An asparagine in a loop, just past a helix bearing an exposed valine and leucine, marks this site on a helix-turn-helix transcriptional regulator from Oscillospiraceae. A 92-residue minibinder meets it with its second and third helices.

Target sequence: MGTKTIGVVIKRFREKQRLSQEVLSGLANIDRSHLSKIELGLRSPTVNVLYKIADALNIKASDILIEAEKEECEEECLDKSAHKNRS

Starting binder: SNAAEEIARMLKKLRNKLKKTIKQPDIDPISRKKLKMLIKQQEKLSKKVKKLKKDPKIRKKAKEYKKSLERLQRAVKVVVKEVKAYQAALQQ

Computed backbone of the complex, before any changes:
């Protein structure tokens, strides 16, 4: 599971709830800068941090992981489709 | 200890600010939800700080809880600003 994919999914959940990074990081009890780096894919969240973020979003950590897996699968499938069309 | 008592006093001030803000008229539904979430987090932190007096690792936990308080204060400041902006927009 890619660090960038998890960050994109977390950002999507945060924005869906109209939460700023400052508000979400305060609710999750992490630094805003740490959340920013996670969302940008510059840092991978630990399991503990992932649970804190999920709790603050009022969702399950598994919801984040499931969405990240869907994003990674879709990207892989599209890449294989584009490769076959090159001949 | 002294650090735990100071954090508890600041948490009480924060709770009073949150309660005063949520009782105001003309709060948008999104900000009201954010305020409820912040009140819940303030209550959780307050309970942890009350238990701190009996904990043998009091200095380490006091530093951790002070950071938690500061993060919560910043989040509350943002939401209070959002409420004020909404109320100002209603005046136009």
């Amino acid at each position: 599971m890619g660090t960038k994919t998890i960050g994109v999914v977390i950002k999507r959940f945060r924005e869906k709830q109209r939460l700023s990074q400052e508000v979400l990081s305060g609710l999750a009890n992490i630094d805003r800068s740490h959340l920013s780096k996670i969302e940008l894919g510059l840092r991978s969240p630990t399991v503990n941090v992932l649970y804190k973020i999920a709790d603050a979003l009022n969702i399950k950590a598994s919801d984040i992981l499931i969405e990240a897996e869907k994003e990674e699968c879709e990207e892989e499938c599209l890449d294989k489709s584009a490769h076959k069309n090159r001949s | 200890s002294n650090a735990a008592e100071e954090i508890a006093r600041m948490l009480k001030k924060l709770r009073n600010k949150l309660k005063k803000t949520i009782k105001q008229p003309d709060i948008d539904p999104i900000s009201r939800k954010k305020l409820k979430m912040l009140i819940k987090q303030q209550e959780k932190l307050s309970k942890k700080v009350k238990k701190l007096k009996k904990d043998p690792k009091i200095r380490k936990k006091a530093k951790e809880y002070k950071k938690s308080l500061e993060r919560l204060q910043r989040a509350v400041k943002v939401v209070v600003k959002e409420v004020k902006a909404y109320q100002a927009a209603l005046q136009q």

All structures and binding effects here come from prediction rather than measurement. Every mutation is in the binder, and each design is compared with the template, the best design so far.

## Histidine at 74

Is the interaction with the target likely to be reinforced by R74H? No, it is likely undermined. Arg74, on the binder's third helix, rests against target Glu22, and histidine keeps that contact. A shorter, mostly neutral side chain may simply be a poorer partner for a glutamate.

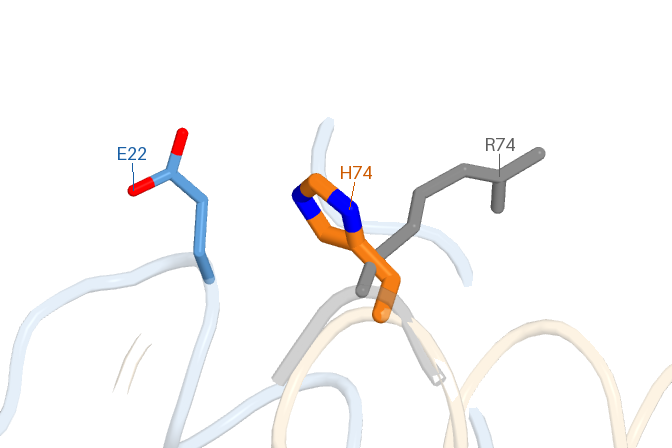
R74H beside target Glu22, with the old side chain in gray, the new one in orange and the target in blue. Each close-up shows one of several predicted models, with close polar atoms joined by dashes; the text counts only contacts that most of the models share.

## Positions 46 and 53

Would the S46R+K53M variant be preferred over the template for engaging the target? No, predicted binding is about the same, so the template stays. Both positions lie on the binder's second helix, and neither makes a lasting target contact before or after.

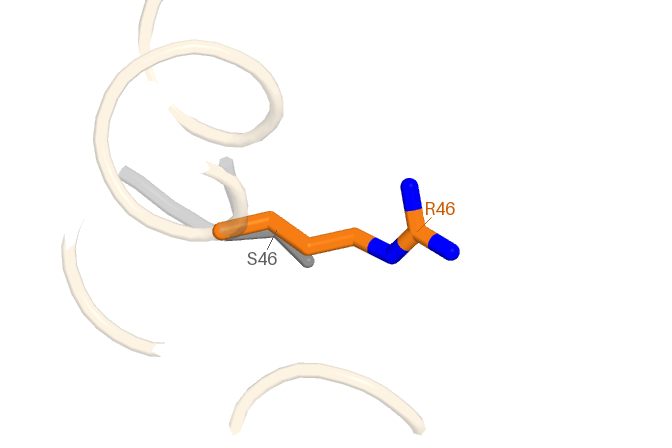
S46R, with no target residue close enough to draw.

## Phenylalanine at 38, glutamate at 74

Would dropping L38F+R74E from the panel mean missing a better binder? No, predicted binding declines. In the template, second-helix Leu38 sits against target Leu27 and Arg74 against target Glu22, but the variant cannot be placed reliably. The ring may crowd the leucine, or the two glutamates may repel each other.

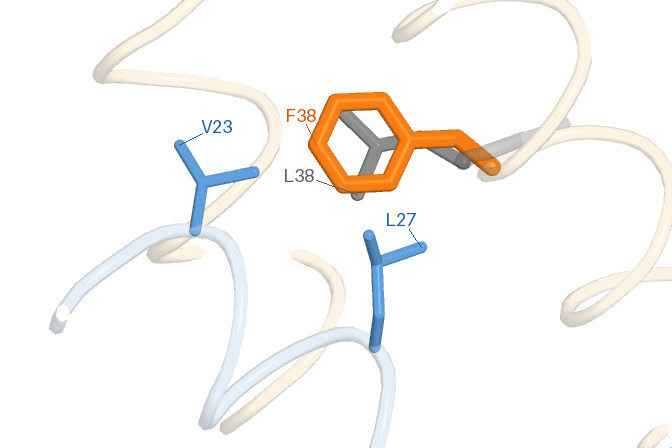
L38F with target Val23 and Leu27.

## Valine at 75, serine at 79

Is A75V+V79S likely to reinforce the interaction? No, it is likely to undermine it severely. On the binder's third helix, Ala75 grazes target Glu22, Val23 and Gly26, while Val79 leans on target Val23. The variant has no dependable pose. Added bulk at 75 or lost hydrophobic packing at 79 could be responsible.

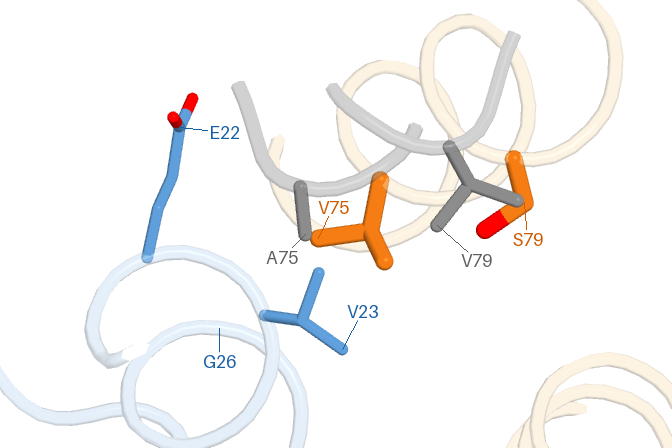
A75V+V79S with target Glu22, Val23 and Gly26.

## Glutamate at 75

Would A75E be preferred over the template? No, the template is predicted to bind far better. Replacing the small alanine facing target Glu22, Val23 and Gly26 leaves the binding arrangement uncertain. The helices probably approach too closely here for a long, charged side chain, especially beside another acid.

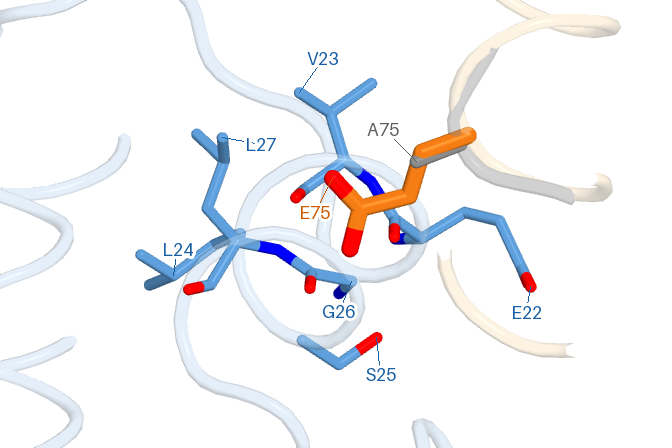
A75E laid onto the template's pose, with target residues Glu22 through Leu27.

## Glutamate at 4

Would leaving out A4E mean missing a better binder? Yes, it is predicted to bind better and becomes the template. Position 4, on the binder's first helix, has no consistent target contact with either side chain, so contacts there do not explain the gain. Glutamate near the start of a helix may help stabilize it.

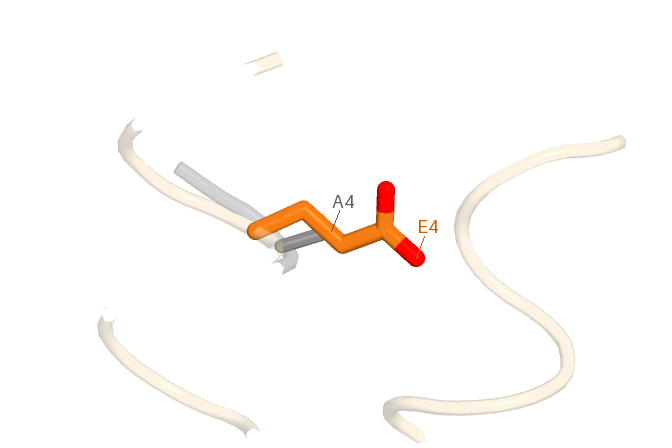
A4E, with no target residue near enough to show.

## Asparagine at 74

Is the interaction likely to be reinforced by R74N? No, it is likely weakened. In the current template, Arg74 both touches target Glu22 and forms a salt bridge with it. Asparagine holds neither contact, presumably lacking the reach and the charge.

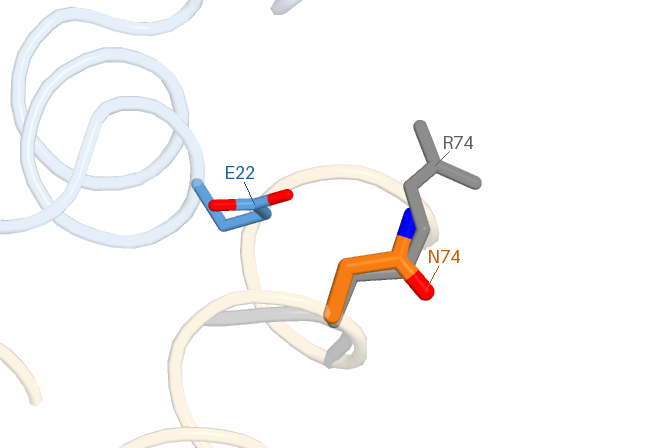
R74N with target Glu22.

## Phenylalanine at 71, isoleucine at 72

Would R71F+L72I engage the target better than the template? No, its predicted binding is far worse. Arg71, on the binder's third helix, hydrogen-bonds to the backbone and side chain of target Asn29, lies against Asn29 and Ile30, and forms a salt bridge with Asp31. Binder Leu72 only brushes target Gly26. The variant has no reliable pose. Phenylalanine's inability to make those polar bonds is a plausible cause, though L72I may contribute.

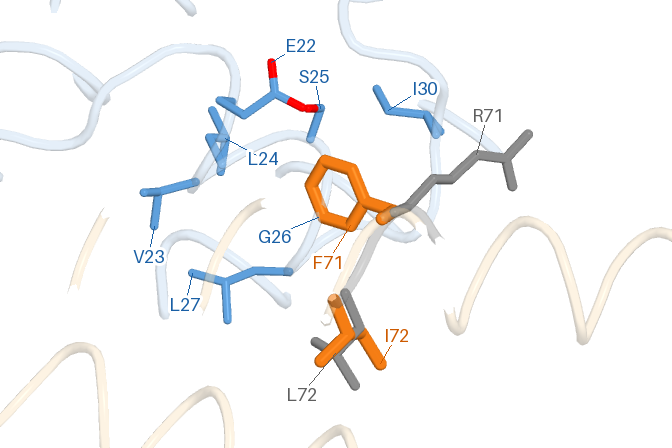
R71F+L72I laid onto the template's pose, with target residues Glu22 through Leu27 and Ile30.

## Glutamine at 43, arginine at 44

Would dropping E43Q+K44R cost us a better binder? Yes, predicted binding improves, and both mutations join A4E in the template. On the binder's second helix, Arg44 keeps the salt bridge that lysine makes with target Asp55, while position 43 has no steady partner on the target either way. Arginine's broad charged tip may suit aspartate better, but neither mutation is tested alone.

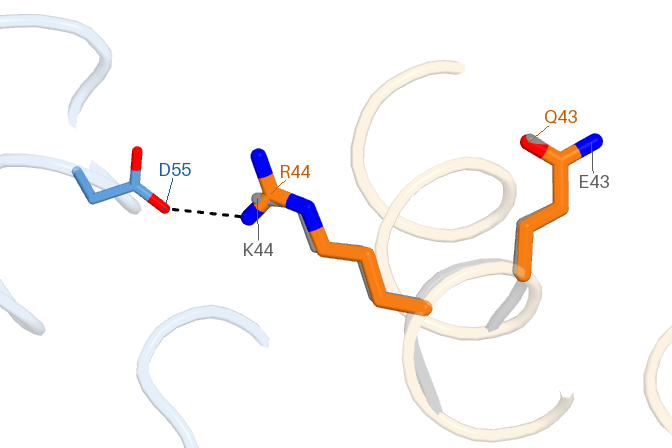
E43Q+K44R with target Asp55.

## Positions 25 and 65

Is P25R+Y65F likely to strengthen the interaction? No, it likely weakens it. Neither binder position, 25 in a loop or 65 on the third helix, holds a target contact before or after. Yet binder Arg71 loses its hydrogen bond to the backbone of target Asn29, suggesting an indirect shift in how the binder sits.

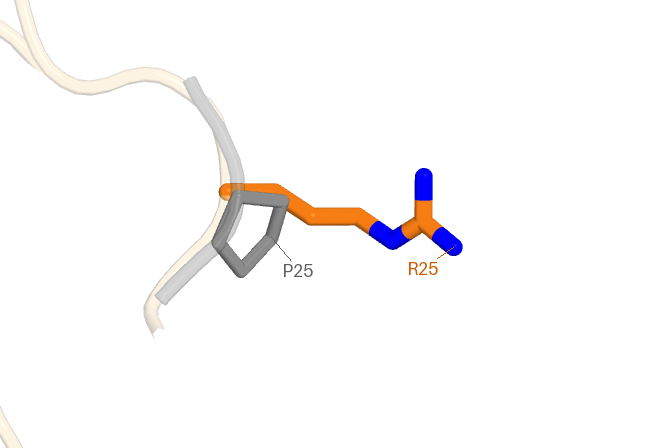
P25R, with no target residue within drawing range.

## Positions 25 and 32

Would P25R+R32L be preferred over the template? No, the template is expected to bind far better. Contacts do not explain this, since neither the binder's loop position 25 nor its second-helix position 32 steadily engages the target in either design. Proline may help shape the loop, but P25R is never tested by itself.

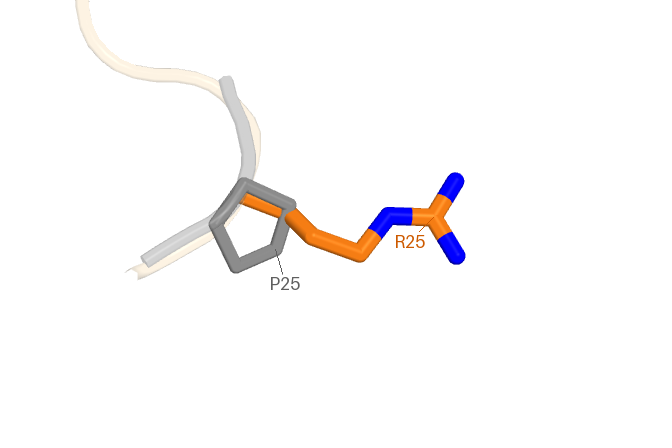
P25R in this design, with no target residue close enough to draw.

## Alanine at 58, glutamine at 81

Would passing over I58A+K81Q mean missing a better binder? Yes, predicted binding is far better, and both mutations enter the template. These positions on the binder's third helix make no persistent target contact, before or after. The contacts leave this large gain unexplained, and the credit belongs to the pair.

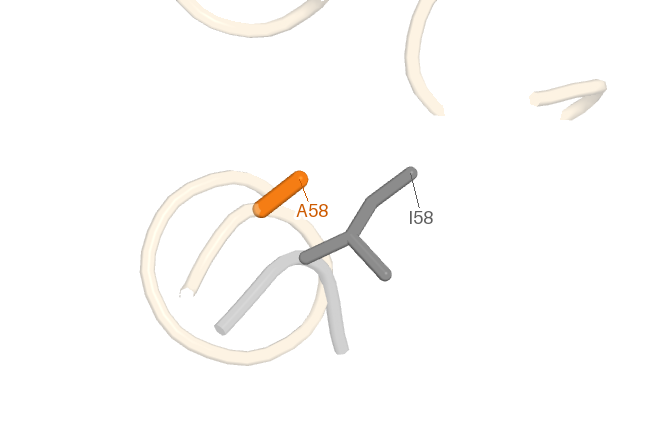
I58A, with no target residue near enough to show.

## Asparagine at 34, tyrosine at 38

Is the interaction likely to be reinforced by K34N+L38Y? No, it is likely much weaker. On the binder's second helix, Lys34 hydrogen-bonds to the backbone of target Arg18 and lies along Leu19, while binder Leu38 meets target Leu27. The variant cannot be positioned with confidence. Asparagine may be too short for the first job, and tyrosine too bulky for the second.

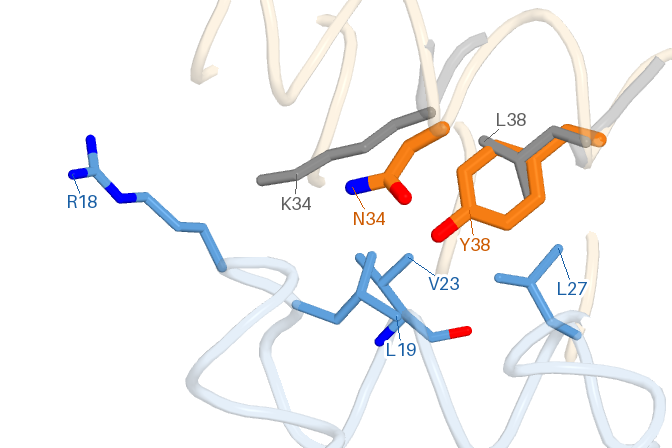
K34N+L38Y laid onto the template's pose, with target Arg18, Leu19, Val23 and Leu27.

## Methionine at 34, valine at 75

Would K34M+A75V be favored over the template? No, its computed binding is far worse. The template's Ala75 now nestles against target Val23, and the variant finds no convincing pose. Valine may overfill that space, while methionine's side chain cannot donate lysine's hydrogen bond to target Arg18.

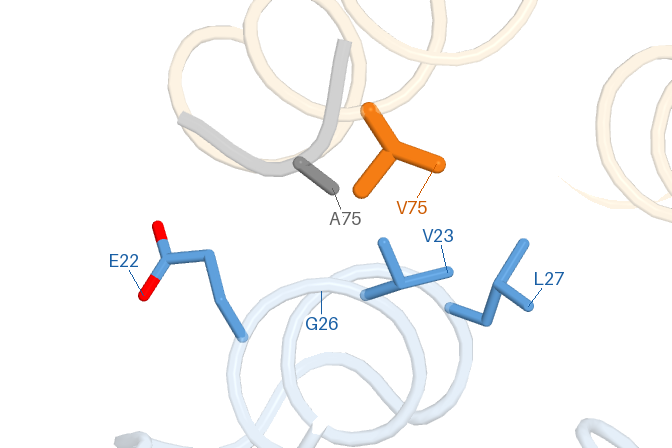
A75V with target Glu22, Val23, Gly26 and Leu27.

## Methionine at 34, tyrosine at 71

Would dropping K34M+R71Y mean missing a better binder? No, predicted binding falls sharply. Binder Met34 touches target Leu19 and Val23 but loses the bond to Arg18. Binder Tyr71 lies against target Asn29, Ile30 and Asp31 without arginine's hydrogen bonds or salt bridge.

Elsewhere, binder Gln41 gains a hydrogen bond to the backbone of target Leu27, and binder Arg74 loses its salt bridge with target Glu22. The new contacts apparently cannot repay the polar ones lost.

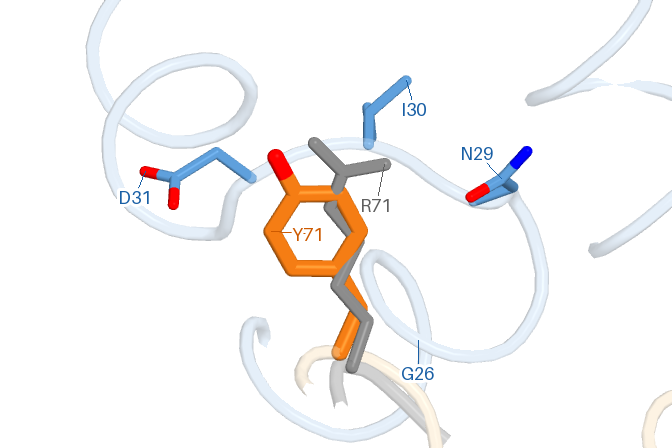
R71Y with target Gly26, Asn29, Ile30 and Asp31.

## Leucine at 71

Is R71L likely to reinforce the interaction? No, it likely undermines it. Leucine still rests on target Asn29 and Ile30, but both hydrogen bonds and the salt bridge to Asp31 disappear. This single mutation suggests that arginine's polar tip matters beyond the packing its stem provides.

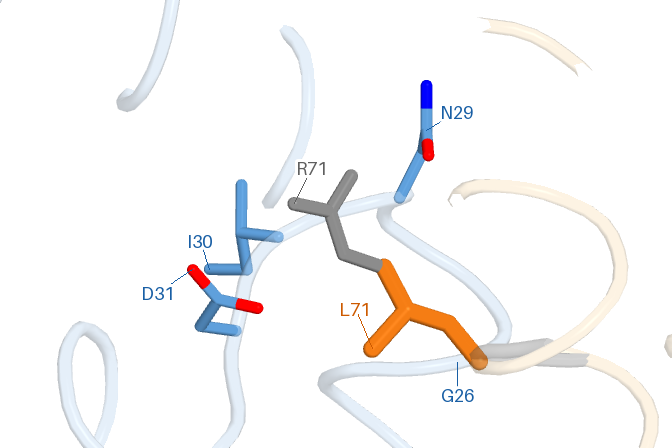
R71L with target Gly26, Asn29, Ile30 and Asp31.

## What this target wants

The best design is A4E+E43Q+K44R+I58A+K81Q. It is predicted to bind far better than the starting binder, with a confidently modelled interface.

Final binder: SNAEEEIARMLKKLRNKLKKTIKQPDIDPISRKKLKMLIKQQQRLSKKVKKLKKDPKARKKAKEYKKSLERLQRAVKVVVQEVKAYQAALQQ

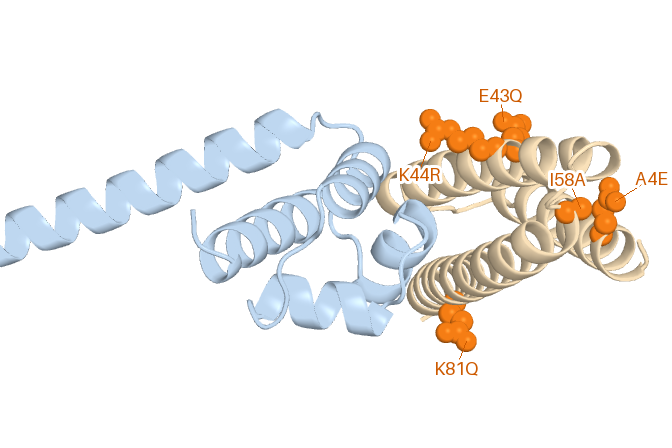
The final complex, with the target in pale blue, the binder in pale orange and side chains that differ from the start as orange spheres.

The predictions favor a compact, largely hydrophobic center. Binder Met37, Leu38 and Gln41 cover target Leu27, while binder Ala75, Val78 and Val79 cover target Val23. Binder Ile30 adds packing against target Arg18, and binder Ser68 hydrogen-bonds to target Asn29.

Around that center, they favor long, positively charged binder side chains: Arg71 for the target's Asn29 to Asp31 loop, Arg74 for its Glu22, Arg44 for its Asp55 and Lys34 for its Arg18 backbone.

They disfavor the tested replacements for Arg71 and Arg74, and glutamate at 75. Designs with valine at 75, an aromatic ring at 38, serine at 79, or a replacement for Lys34 or Pro25 also fare worse, though that evidence comes only from paired mutations. Four of the five retained mutations make no steady target contact, so the predictions favor preserving the interface chemistry while exploring the rest of the binder.